# Antibody Fv variants against dihydroneopterin aldolase

The target was dihydroneopterin aldolase from Pseudomonadota, an enzyme of folate biosynthesis. Its binding site was a largely helical, alanine-rich surface bordered by loops and several arginines.

Target sequence: MVEYTILLEGLEVTIGLGIHDHERATPQRVAVSVWLTCAYDAVPADLIEAVVDYDYLRAGIRALAATRHIELQETLCEEVARLALAADPRVRSVKVRSMKLDVYPDARVGCEVERMRD

Starting Fv: VH: QVQLQQSGPRLVRPSQTLSLTCAISGDSVSNKDVFWSWIRQSPSRGLEWLGRTFYGGVWINDYAVSVKSRITVNPDTSRNQFTLQLNSVTPEDTALYYCARDANLNEDTVRGAIDYWGQGTLVTVSS VL: QSALTQPASVSGSPGQSITISCTGTSSDYVFMDGVNWYQQHPDKAPKVLLYEVSKRFSGVSSRFSGSKSGNTASLTISGLQAEDQADYHCSSLSPYLGIVFGGGTKLTVL

All structures and binding effects described here were predicted by computation, not measured. Numbering is sequential along each chain. Binder residues are marked heavy or light, and all others belong to the target. Each round compared one swap with the reference, the best design up to that point, and only swaps that improved on it were kept.

## CDR loops across the site

Round 1 tested light P95L in CDR-L3, where proline rested against target His69 and shared a backbone hydrogen bond with it. The predicted interaction lost strength against the starting design. No reliable pose emerged, but leucine may have been too bulky for this close backbone approach.

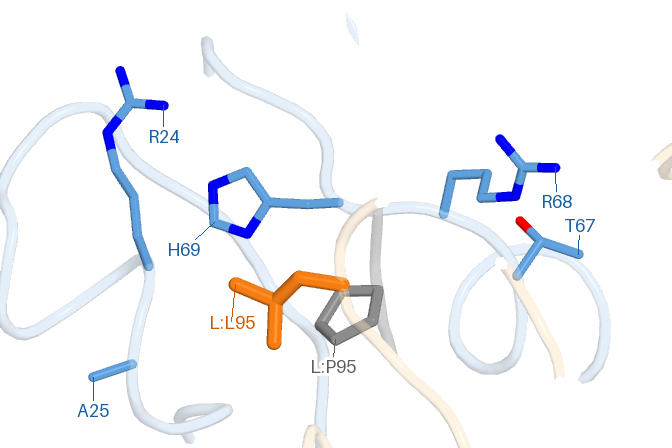
Light P95L overlaid on the earlier pose near target Arg24 and His69, with the old side chain gray, the new one orange and target residues blue. Each close-up shows one of several predicted models, with close polar atoms joined by dashes; the description keeps to bonds found in a majority of the models.

In round 2, light Y29I replaced a CDR-L1 tyrosine that lay against Arg24 and Ala25. The modelled interface was worse than that of the reference. The variant could not be placed confidently, though branched isoleucine was plausibly a poor substitute for a flat ring.

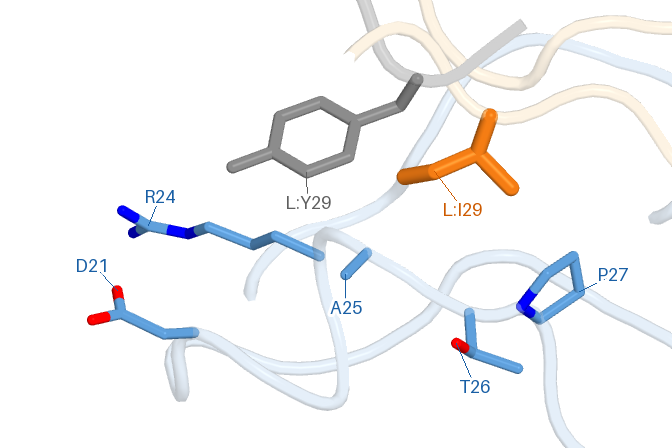
Light Y29I beside target Asp21, Arg24 and Ala25.

Round 3 applied heavy Y55N to a CDR-H2 tyrosine in contact with target Tyr56. Predicted affinity went down. The new geometry was uncertain, but losing contact between two aromatic rings could account for the decline.

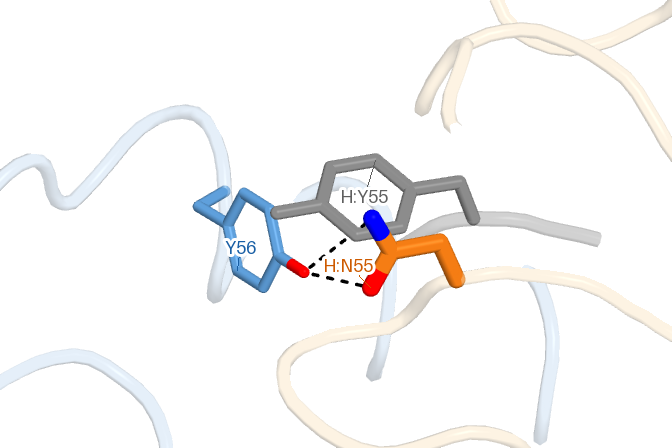
Heavy Y55N beside target Tyr56.

Heavy G56L, in round 4, altered the neighbouring glycine, which grazed target Tyr56, Ala59, Gly60 and Leu83. The variant was predicted to be a poorer binder than the reference. It had no dependable pose, and either crowding or a strained loop turn could have been responsible.

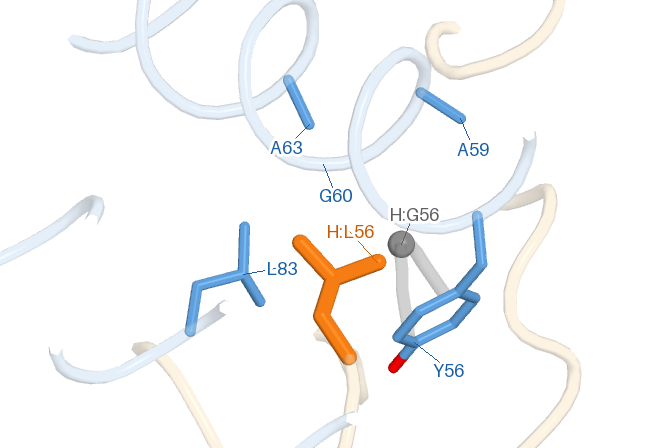
Heavy G56L among target Tyr56, Ala59, Gly60 and Leu83.

Round 5 made heavy D108G in CDR-H3, where aspartate only brushed Thr14. With this swap, the modelled complex was weaker. So marginal a contact did not explain the loss, and the variant's placement was unresolved.

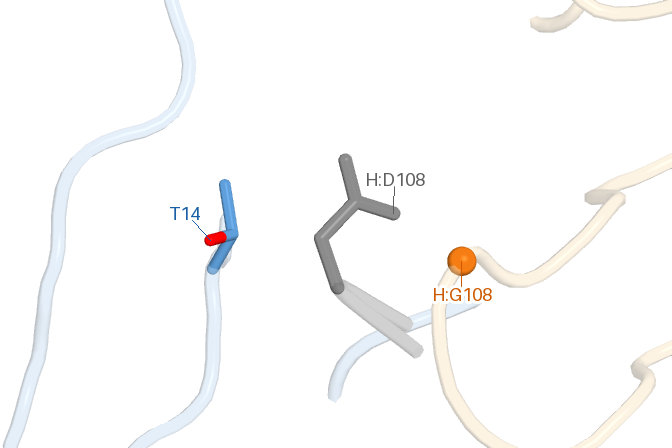
Heavy D108G overlaid on the earlier pose near target Thr14.

In round 6, light Y96W replaced a tyrosine that lay against Arg24 and His69, hydrogen-bonded to Arg24 and used its backbone to bond with Arg68. The computed interaction lost strength. The new contacts were uncertain, but the larger indole may have been unable to reproduce the fit of tyrosine and its hydroxyl.

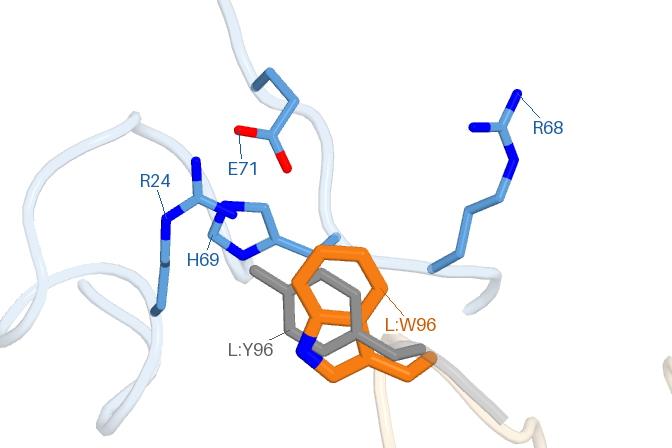
Light Y96W near target Arg24, Arg68, His69 and Glu71.

Round 7, heavy R52S, removed a CDR-H2 arginine that hydrogen-bonded to the backbone of Ala66. The interface was predicted to be worse than the reference's. Although no trustworthy pose was obtained, serine was probably too short to reach that backbone.

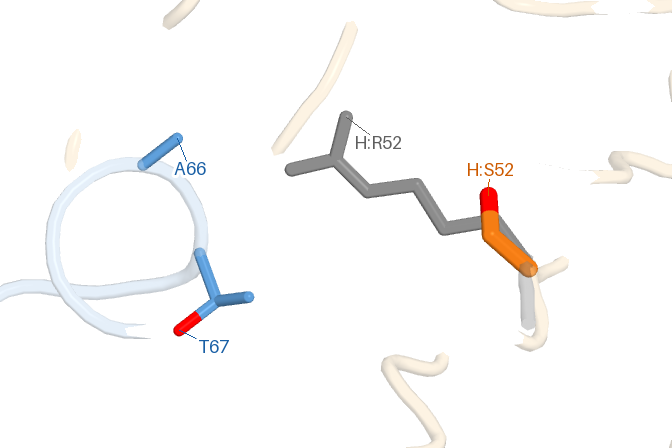
Heavy R52S near target Ala66 and Thr67.

Round 8 introduced light G98E at a CDR-L3 glycine in faint contact with Arg68. Expected affinity fell. The model settled on no clear arrangement, and the loop may have needed glycine's small size or flexibility more than a charge complementary to the arginine.

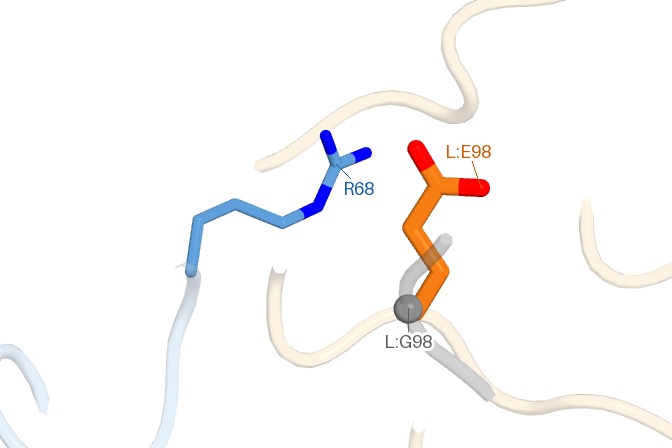
Light G98E overlaid on the earlier pose near target Arg68.

## Around target Arg62 and His69

In round 9, heavy N104F changed a CDR-H3 asparagine that scarcely reached Arg62. The variant was predicted to bind better and became the reference. Phenylalanine made only glancing contact with Arg62 and Ala63, which explained little, although a nonpolar ring may have suited this alanine-rich helix better than an amide.

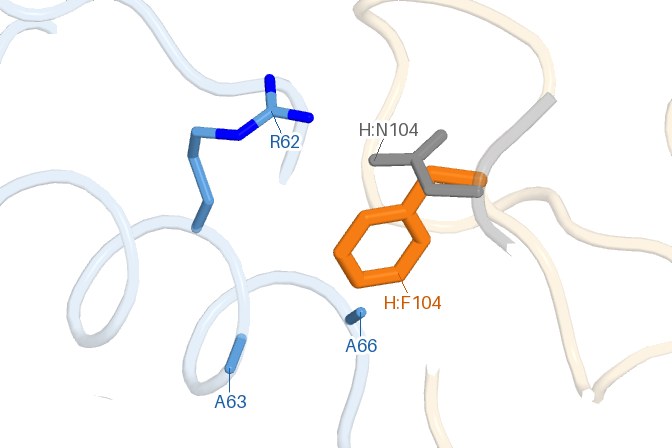
Heavy N104F beside target Arg62, Ala63 and Ala66.

Round 10 tested light P95G, replacing the proline that touched His69 and bonded to its backbone. The modelled complex was tighter, and the swap was carried forward. Glycine gave up the packing but kept the backbone bond, while heavy Phe35 gained contact with Thr67 and light Tyr29 formed a hydrogen bond to Asp21. Removing the side chain perhaps let neighbouring residues settle closer, which leucine would not have allowed.

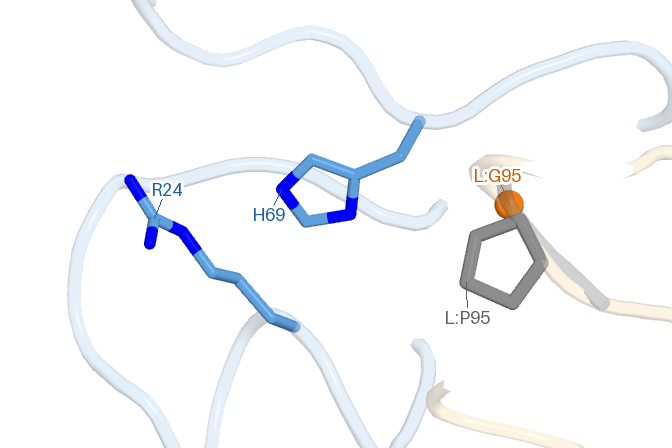
Light P95G near target Arg24 and His69.

Round 11 applied light G95E to that glycine, whose contact was the backbone bond with His69. The predicted interaction lost strength against the reference. Glutamate kept the bond, added another to His69 and lay against Gly16, Pro27 and His69. However, the pose shifted: despite some gains elsewhere, light Tyr29 lost Asp21 and Arg24, and heavy Phe35 lost Thr67. Accommodating a large side chain here apparently cost more than the new contacts returned.

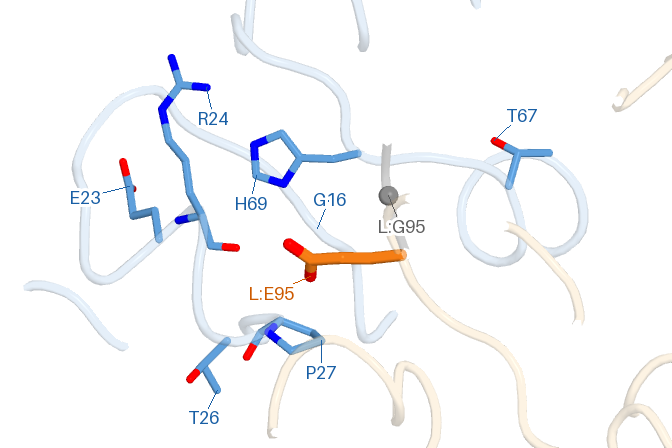
Light G95E among target Gly16, Arg24, Pro27 and His69.

## CDR-H3 and the target strand

In round 12, heavy G112T replaced a CDR-H3 glycine with no persistent target contact. The computed interface was far better, and this variant became the reference. Threonine also made no lasting contact, but the backbones of heavy Glu107 and heavy Thr109 now hydrogen-bonded to Arg62, and heavy Val110 met Val13. Light Tyr96 lost its backbone bond to Arg68. The benefit was probably indirect, with the less flexible threonine holding CDR-H3 in a shape suited to the target.

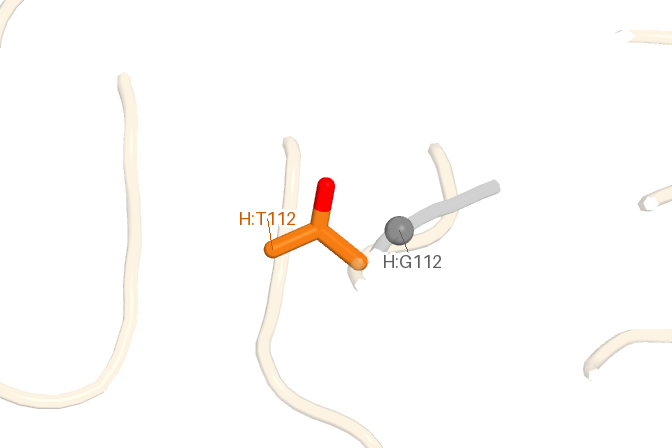
Heavy G112T, with no target residue near enough to be drawn.

Round 13 made heavy V110T at a valine nestled against Val13, Arg62, Ala65 and Ala66. Predicted affinity held roughly steady, so the reference kept valine. The similarly shaped threonine retained these contacts except Ala66 and hydrogen-bonded to the backbone of Thr14. The polar gain may have balanced the lost nonpolar contact.

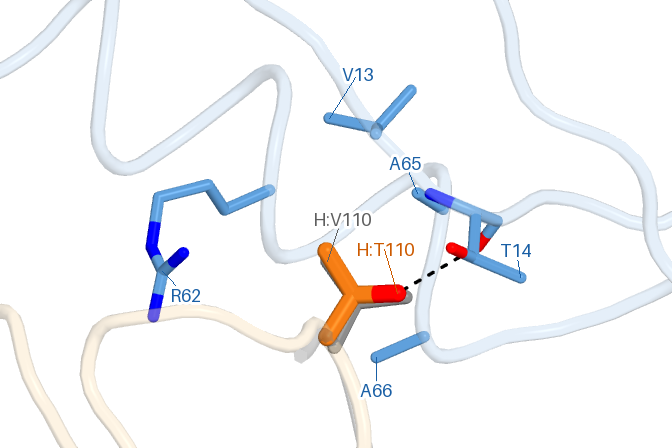
Heavy V110T among target Val13, Thr14, Arg62, Ala65 and Ala66.

## Aromatic contacts and CDR-H2

Light Y29W, in round 14, replaced the tyrosine that now bonded to Asp21 as well as covering Arg24 and Ala25. The variant was predicted to be a far poorer binder. Its contacts could not be assigned reliably. Together with the isoleucine result, this suggested that the site preferred tyrosine's particular shape and hydroxyl to nonpolar bulk.

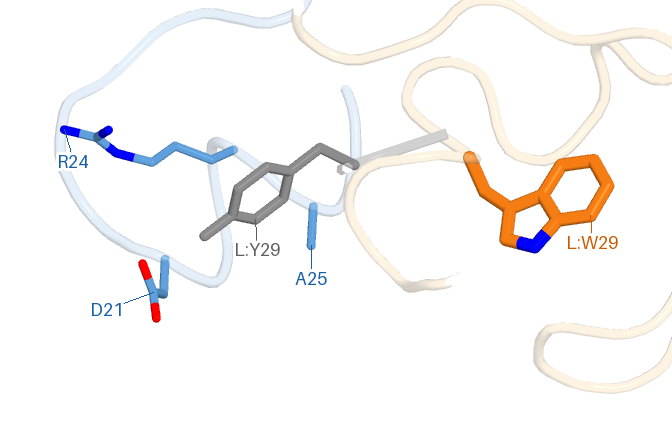
Light Y29W overlaid on the earlier pose near target Asp21, Arg24 and Ala25.

Round 15 tested heavy F104R at the phenylalanine, which by then lay against Arg62 and Ala66. The modelled complex was far weaker. The new arginine lost that packing and put its positive charge close to Arg62, so repulsion probably compounded the loss of the ring.

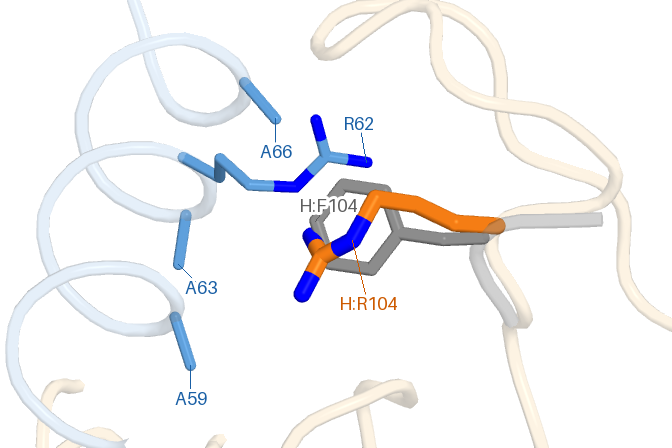
Heavy F104R beside target Ala59, Arg62, Ala63 and Ala66.

In round 16, light Y96L removed a tyrosine that hydrogen-bonded to Arg24 and Glu71 and rested on Arg24 and His69. The computed interaction lost strength against the reference. Leucine held no consistent contact, and light Tyr29 lost its bond to Asp21, although the heavy chain gained contacts elsewhere. As with tryptophan, the likely deficit was a hydroxyl-bearing ring that could pack and bond at once.

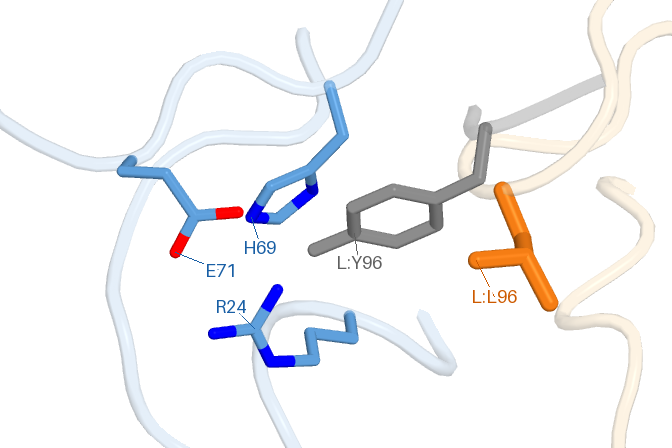
Light Y96L near target Arg24, His69 and Glu71.

Round 17 repeated heavy G56L on the current reference, where the glycine skimmed target Tyr56, Gly60 and Leu83. The predicted interface was far worse. Leucine pressed against Ala59, Gly60 and Leu83, and some contacts formed elsewhere, but heavy Phe54 lost Ala59, heavy Val58 lost Ala86 and heavy Asp62 lost Thr67. The added bulk seemed to wedge CDR-H2 away from the helices.

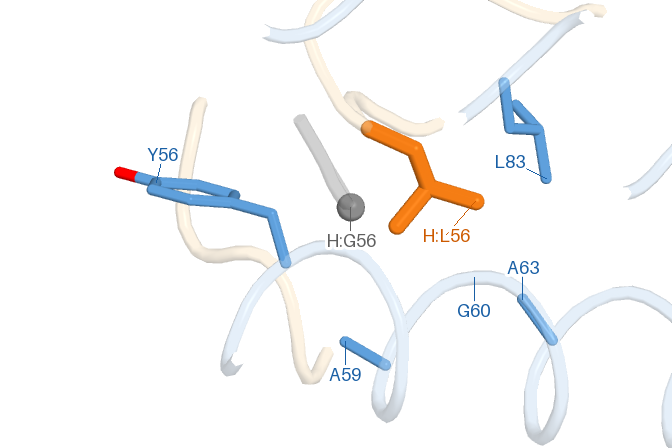
Heavy G56L among target Ala59, Gly60, Ala63 and Leu83.

## The whole interface

The best design combined heavy N104F/G112T with light P95G. It was predicted to bind far better than the starting design, with moderate confidence in the modelled interface.

Final Fv: VH: QVQLQQSGPRLVRPSQTLSLTCAISGDSVSNKDVFWSWIRQSPSRGLEWLGRTFYGGVWINDYAVSVKSRITVNPDTSRNQFTLQLNSVTPEDTALYYCARDAFLNEDTVRTAIDYWGQGTLVTVSS VL: QSALTQPASVSGSPGQSITISCTGTSSDYVFMDGVNWYQQHPDKAPKVLLYEVSKRFSGVSSRFSGSKSGNTASLTISGLQAEDQADYHCSSLSGYLGIVFGGGTKLTVL

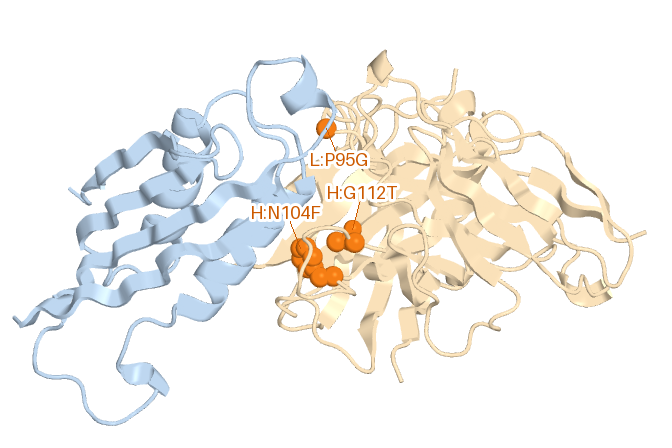
The final complex, with the target pale blue, the binder pale orange and heavy N104F/G112T and light P95G marked by orange spheres.

Along the helix from Ala59 to Thr67, the predictions favored nonpolar side chains, supplied by heavy Phe35, heavy Phe54, heavy Phe104 and heavy Val110, with threonine tolerated at the last. Polar anchors accompanied them: heavy Arg52 reached the Ala66 backbone, heavy Asp62 formed a salt bridge with Arg68, and the CDR-H3 backbone bonded to Arg62, apparently supported by heavy Thr112. Around Arg24 and His69, the predictions favored light Tyr29 and light Tyr96, whose rings packed while their hydroxyls were available for hydrogen bonds.

Glycine was preferred at heavy position 56 and light positions 95 and 98. The predictions argued against adding bulk at these sites, placing positive charge beside Arg62, exchanging either of those light-chain tyrosines, or shortening heavy Arg52, heavy Tyr55 or heavy Asp108.